# Side-chain replacements in a nanobody against a CheY-like receiver domain

The target was a CheY-like response regulator receiver domain from Anaeromyxobacter.

Target sequence: MAPEPSPLRILVAEDDPAVARLYTAYAQSRGHTVLVAHDGAEAFSAAADQGPDLILLDVAMPKVDGRDALRRLKADPRTQGIPVLVISAHGSDQNLRELMLGLGAWDVMEKPVDLQIAFNKAERLARR

Starting nanobody, 121 residues: EVQLVESGGGLVQPGGSLRLSCAASGFTSDPYIDGWFRQAPGQEREFVAAITSSGSGTDYSDSAEGRFTISRDNAKNTVYLQMNSLKPEDTGVYFCARKPVRSRGFLFDVWGQGTQVTVSS

Structure prediction before any mutation:
């Protein structure tokens, strides 16, 4: 008997409410619990307080807020172990990708994202 | 093993400029990130700027953006921090640091000894 997918607690950091709702609905349809943060400061606070299994950081690059949030998440002992999947309109730019990975992201994806691919990847990262 | 040595610190008046250098020796497998951090007495070390090993990606703290420029010369295995429009609050010991990209954190493994920058009238 194949095991059921393990439910995850996923933090979605996204300032566009419509996009956040889309990610939330999709995550819930896969059996996950979702926390939503609307900016980098909220994302850090929620991650530190709630301990999610994974963070989806959907930010408009090159905005400083998203990079600052990633640096803070990856420098703090409470949150540094939580995988961060960055979603960005510029996610296929190799220079941006190398920078985001260097700041501690586990992966970077370009918008518009295929939700099936993104959540398959998120689930694999979280099971580590 | 990689070693990092900073130079170029000194005393400068507000509004002045300094160029810091971080000379690296040894080998680091690509890719990696180099960064500049600073620490004032009694304060925690804070991020200033970062650059990818290729030199094509850079990142800055809010306080550095627009005033400081990080760059590298890979032929000389050296990273630079050009600091313009210096303010008294920029005073501190400046450290360069390096981490592999694959370490999956924003915690640096290798640190230099630091170079003092003092901005005062």
């Amino acid at each position: 008997m194949a095991p059921e997918p393990s439910p995850l607690r996923i933090l979605v950091a996204e300032d566009d409410p419509a996009v956040a709702r889309l990610y939330t609905a999709y995550a819930q349809s896969r059996g996950h619990t979702v926390l939503v943060a609307h900016d980098g400061a909220e994302a850090f606070s929620a991650a530190a307080d709630q301990g999610p299994d994974l963070i989806l950081l959907d930010v408009a690059m090159p905005k400083v807020d998203g990079r600052d949030a990633l640096r803070r998440l990856k420098a703090d002992p409470r949150t540094q172990g939580i995988p961060v999947l960055v979603i960005s309109a510029h996610g296929s730019d190799q220079n941006l990708r190398e920078l985001m990975l260097g700041l501690g992201a586990w992966d970077v994806m370009e918008k518009p994202v295929d939700l099936q691919i993104a959540f398959n990847k998120a689930e694999r990262l979280a099971r580590r | 093993e990689v070693q990092l040595v900073e130079s170029g610190g000194g005393l400068v008046q507000p509004g002045g400029s300094l160029r810091l250098s971080c000379a690296a020796s040894g080998f680091t497998s690509d890719p990696y990130i180099d960064g500049w951090f600073r620490q004032a007495p009694g304060q925690e070390r804070e991020f200033v700027a970062a650059i990818t090993s290729s030199g094509s990606g850079t990142d800055y703290s809010d306080s550095a953006e627009g005033r400081f420029t990080i760059s590298r010369d890979n032929a000389k295995n050296t990273v630079y921090l050009q600091m313009n429009s210096l303010k008294p609050e920029d005073t501190g010991v400046y450290f360069c640091a390096r981490k592999p990209v694959r370490s999956r954190g924003f915690l640096f493994d290798v640190w230099g000894q630091g170079t003092q920058v003092t901005v005062s009238s």

The site lay mainly on two helical stretches of the target, one bearing R67, R71, K74 and A75, the other running from N95 to L103. Numbering is sequential along each chain and follows no antibody scheme. All structures and binding effects were computed, and would need experiments to confirm them. Each candidate was built on, and compared with, the best design so far, called the template.

## 1. F106→Y

In CDR3, F106 rested against target R71, K74 and L103, with a main-chain hydrogen bond to K74. The tyrosine variant's predicted affinity was far lower than the template's. No reliable pose emerged, so poor tolerance of the added hydroxyl was only an inference.

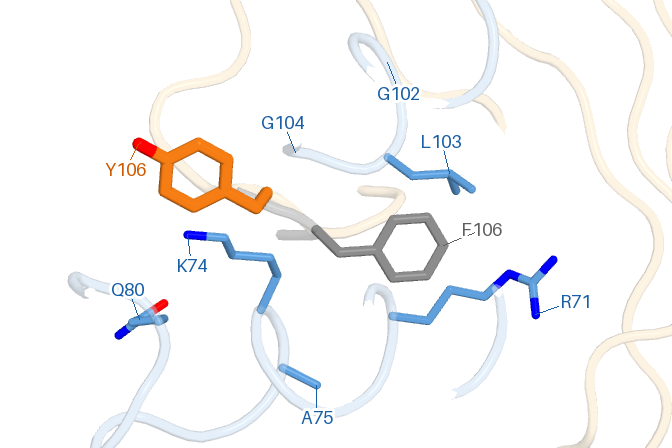
F106→Y near target R71, K74 and L103, with the old side chain gray, the new one orange and target residues blue. Only one of the repeated predictions is pictured each time, with dashes for its possible hydrogen bonds; the text counts only contacts that most of the models share.

## 2. S56→G

S56 in CDR2 lay against target N95 and hydrogen-bonded to it. Incorporating glycine was predicted to boost affinity, and this candidate became the template. G56 only grazed N95, so the contacts did not explain the gain; perhaps glycine eased the loop's backbone geometry.

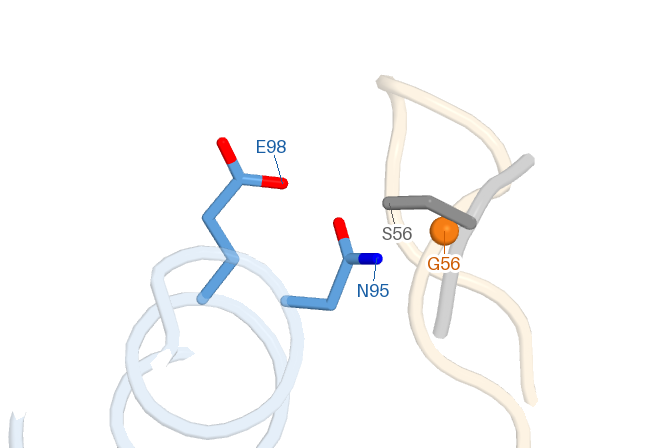
S56→G beside target N95 and E98.

## 3. G56→S/K99→R

G56 brushed target N95, while K99 in CDR3 hydrogen-bonded to the backbone of target G102. The double variant showed greatly reduced binding in the model and could not be placed confidently. Since the starting design had docked with serine, suspicion fell on arginine, whose broad guanidinium may not have fitted where lysine's amine did.

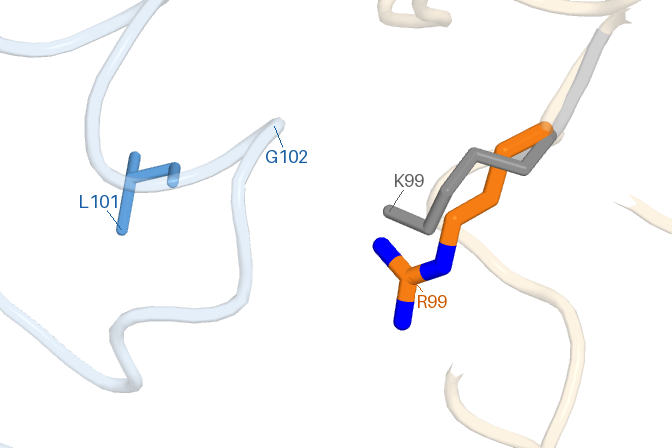
K99→R near target L101 and G102, with the variant laid onto the earlier design's pose.

## 4. T52→Q

T52 in CDR2 sat against target E98 and L99. Introducing glutamine sharply lowered the computed affinity and left no dependable pose. A short, branched residue lying against a helix probably had little room to grow longer.

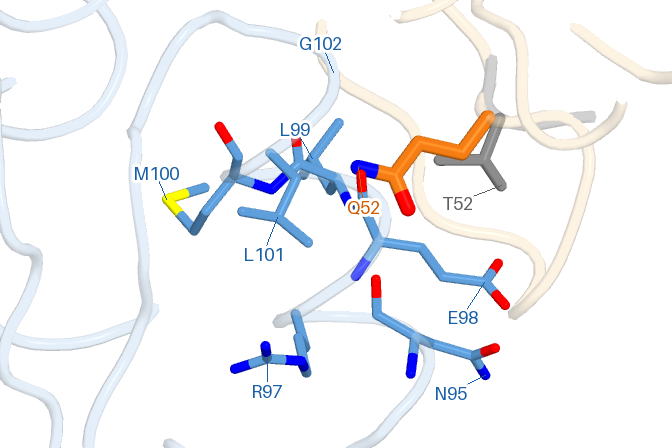
T52→Q near target E98 and L99, superimposed on the earlier design's pose.

## 5. P100→N/L107→Y

In CDR3, P100 had no persistent target contact, and L107 skimmed target K74, A75 and Q80. When it came to this pair, modelled binding got much worse. N100 found no steady partner, and Y107 grazed only A75 and Q80. Either the loss of proline's rigidity or the bulk of tyrosine could have been responsible.

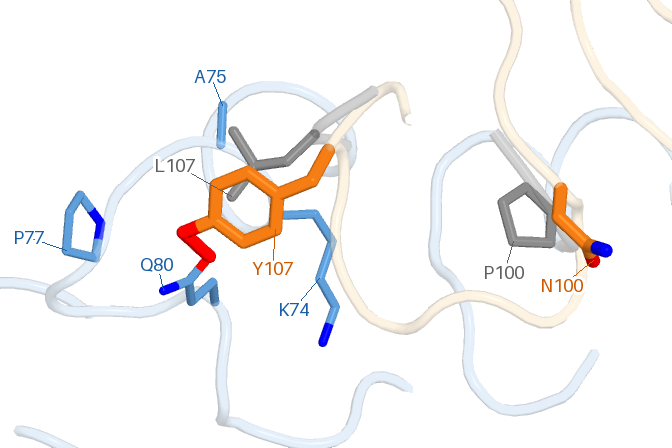
P100→N/L107→Y with target K74, A75, P77 and Q80.

## 6. R104→W

R104 in CDR3 leaned on target W106. For tryptophan here, the model expected binding to fall. The new ring settled on target P83 instead, possibly giving up a favorable pairing between a cation and an aromatic ring.

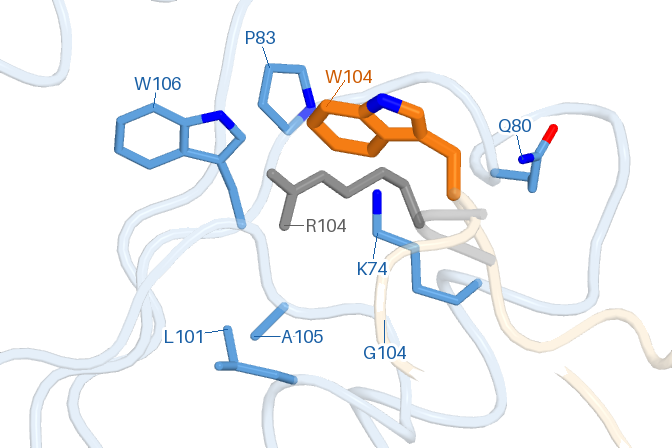
R104→W near target P83 and W106.

## 7. D59→W

D59 in CDR2 formed salt bridges with target R67 and R71 and also contacted target L99. The tryptophan variant's computed affinity seemed far below the template's, and its pose was uncertain. A large neutral ring could not have supplied those salt bridges, which was the likely cost.

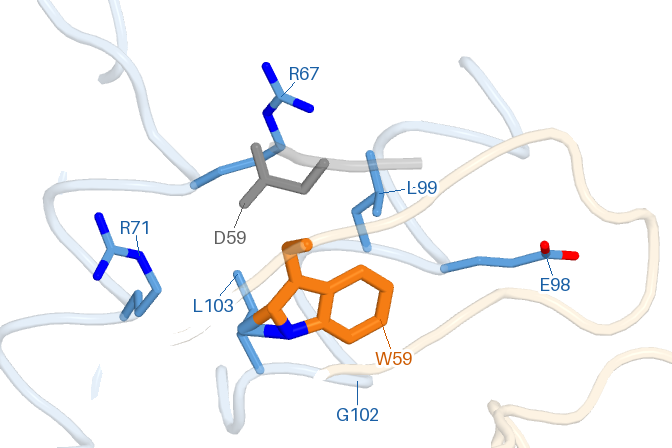
D59→W beside target R67, R71 and L99.

## 8. R104→K/F106→L

R104 lay on target W106, and F106 on target R71, K74 and L103. Incorporating both replacements was predicted to reduce affinity severely. K104 held no steady contact, and L106 kept only L103. Both smaller side chains had lost partners, so neither could take the blame alone.

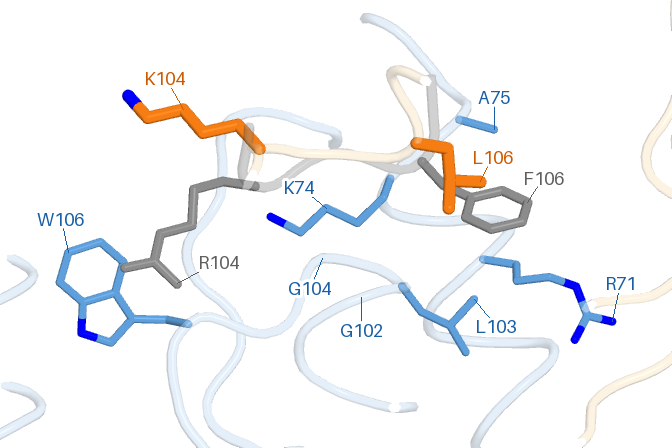
R104→K/F106→L with target R71, K74, L103 and W106.

## 9. F106→D

F106 touched two basic target residues, R71 and K74, as well as target L103. The aspartate variant showed much weaker predicted binding, with no trustworthy pose. Despite the nearby positive charges, this patch probably called for a ring, since arginine and lysine also offer long nonpolar stems.

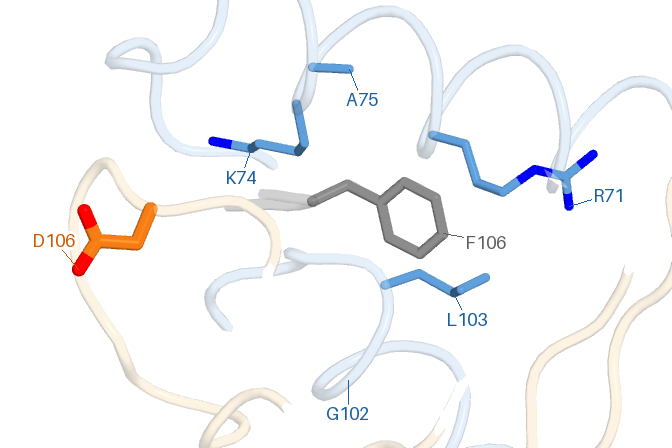
F106→D near target R71, K74 and L103, overlaid on the earlier design's pose.

## 10. G57→E

G57 in CDR2 lightly touched target N95 and L99. Introducing glutamate lowered the modelled affinity steeply. E57 made a salt bridge to target R67 and lay against target N95, L96 and L99, but approached the like-charged target D93. Binder P31 gained contact with target E98, while binder S54 lost its hydrogen bond to that residue. Repulsion and rearrangement may have outweighed the added contacts.

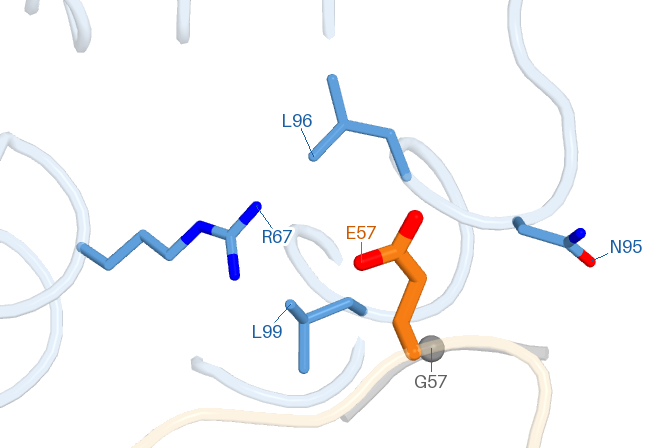
G57→E among target R67, N95, L96 and L99.

## 11. L107→V

L107 made only glancing contact with target K74, A75 and Q80. With valine, predicted binding got better, and V107 joined G56 in the template. The same light contacts remained and offered no explanation, though a compact, β-branched residue might have steadied CDR3.

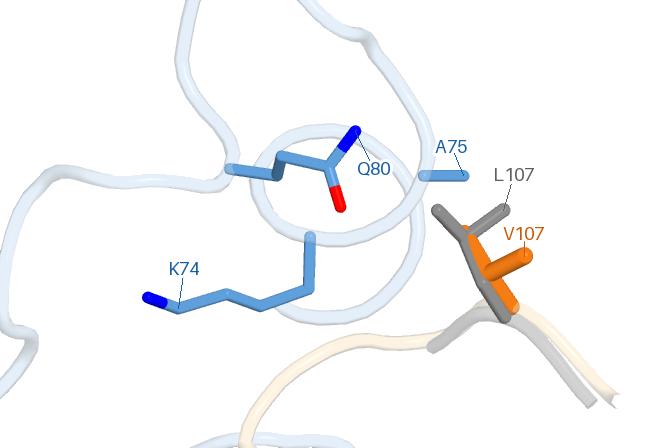
L107→V beside target K74, A75 and Q80.

## 12. V107→I

V107 likewise skimmed target K74, A75 and Q80. For isoleucine, the model expected binding to hold about level, and the template kept valine. The contacts were unchanged, consistent with either β-branched residue serving at this edge.

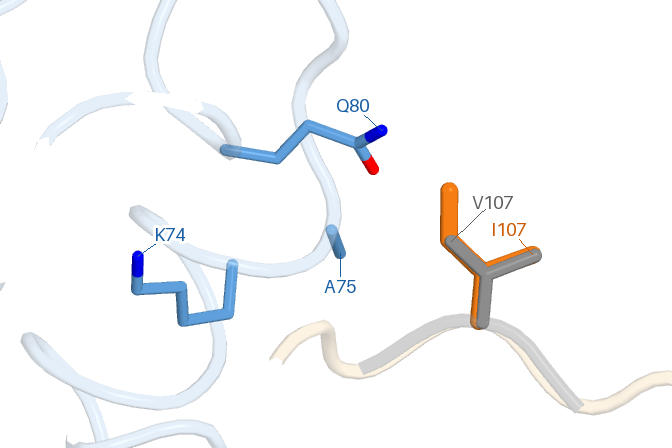
V107→I beside target K74, A75 and Q80.

## 13. F106→W

In this template, F106 touched target A75 as well as R71, K74 and L103. The tryptophan variant's predicted affinity was far lower. The new residue kept all those partners and the main-chain bond to K74, so the contacts left the drop unexplained. The larger ring may have fitted only with strain.

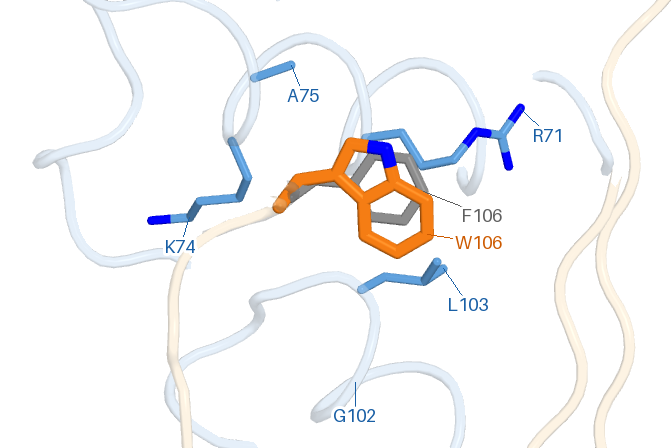
F106→W among target R71, K74, A75 and L103.

## 14. R104→Y

R104 still rested on target W106. Incorporating tyrosine was expected to reduce affinity. Y104 hydrogen-bonded to target K74 and to the backbone of target G81, against which it also lay. Like tryptophan at this position, it had left W106, and its new contacts apparently did not compensate.

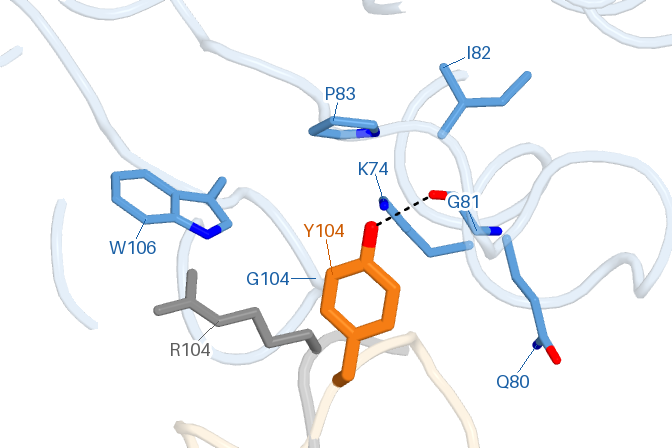
R104→Y near target K74, G81 and W106.

## 15. T58→V/F106→M

T58 in CDR2 grazed target L99, while F106 covered target R71, K74, A75 and L103. This variant showed greatly reduced computed binding. V58 still grazed L99, but M106 retained only K74 and L103, without the main-chain bond, and binder S54 lost its hydrogen bond to target E98. Losing the ring was a plausible cause, although neither replacement was tested alone.

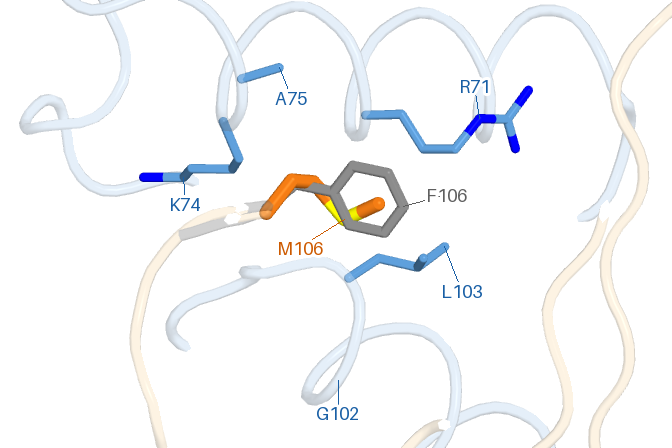
F106→M among target R71, K74, A75 and L103.

## 16. I33→L/V101→I

I33 in CDR1 sat on target G102, and V101 in CDR3 on target L101 and G102. Introducing the pair raised the predicted affinity, and both entered the template. L33 kept its contact, while I101 additionally reached target E98. Glycine leaves a helix surface open, and the pair may have covered it more snugly, though their separate shares were unknown.

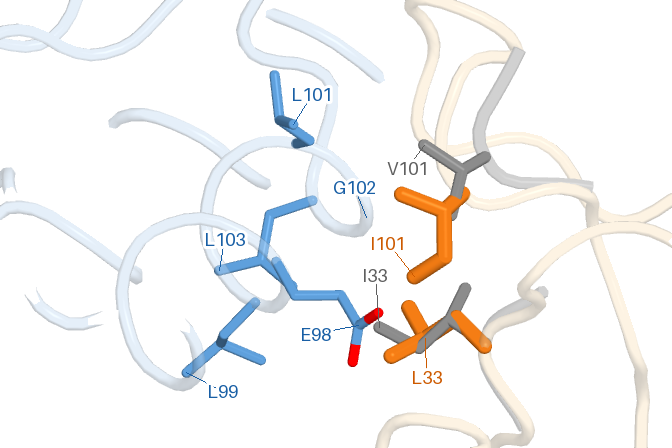
I33→L/V101→I against target E98, L101 and G102.

## 17. D30→G

D30 in CDR1 had no lasting contact with the target. When it came to glycine here, modelled binding stayed about where it was, and the template kept aspartate. G30 had no steady partner either, suggesting that this position contributed little.

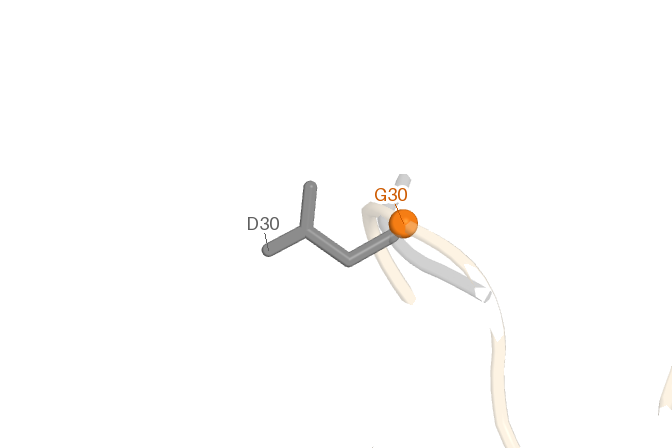
D30→G, with no target residue close enough to be drawn.

## 18. F106→Y

Tyrosine was tried again on the updated template, where F106 contacted target R71, K74, A75 and L103. The model expected binding to fall a long way. This time there was a pose, in which Y106 retained R71, K74 and L103 but lacked both the A75 contact and the main-chain bond to K74. The hydroxyl may have nudged the residue out of register.

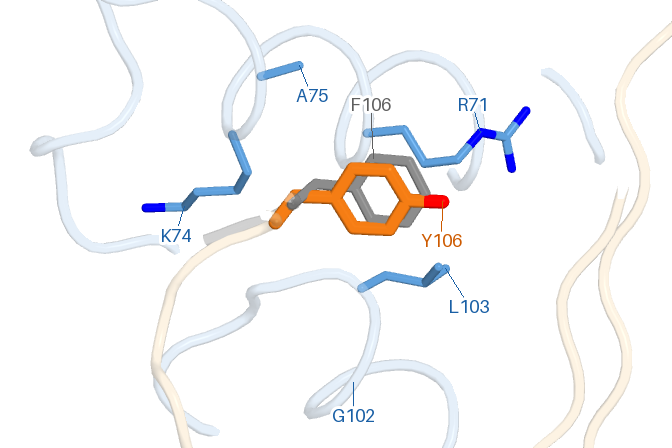
F106→Y among target R71, K74, A75 and L103.

## What the target wanted from a binder

The best design was candidate 16, carrying I33→L/S56→G/V101→I/L107→V. It had a confidently modelled interface and far better predicted binding than the start.

Final sequence: EVQLVESGGGLVQPGGSLRLSCAASGFTSDPYLDGWFRQAPGQEREFVAAITSSGGGTDYSDSAEGRFTISRDNAKNTVYLQMNSLKPEDTGVYFCARKPIRSRGFVFDVWGQGTQVTVSS

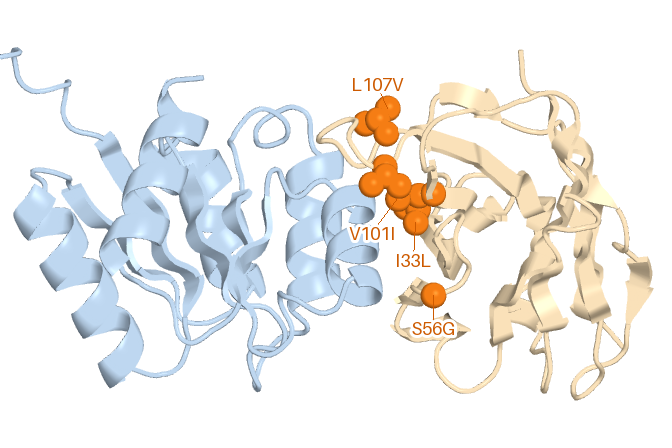
The whole final complex, with the target pale blue, the binder pale orange and side chains that differ from the start as orange spheres.

The predictions favored phenylalanine at binder position 106, lying across target R71, K74, A75 and L103; every candidate with another residue there fared far worse. They also favored an acidic D59 facing target R67 and R71, a small T52 against target E98 and L99, arginine at 104 on target W106, and probably lysine at 99 for the backbone of target G102. Framework F47 on target R71 and the hydrogen bond from binder S54 to target E98 completed the interface, though neither position was varied.

Around that core, the predictions preferred modest changes: glycine at binder position 56, a β-branched aliphatic residue at 107, and L33 together with I101 over target G102. They argued against added bulk at binder positions 52 and 59, glutamate at 57 and aromatic rings at 104. An extra salt bridge or hydrogen bond was no guarantee of better predicted binding when it came at the expense of an existing contact.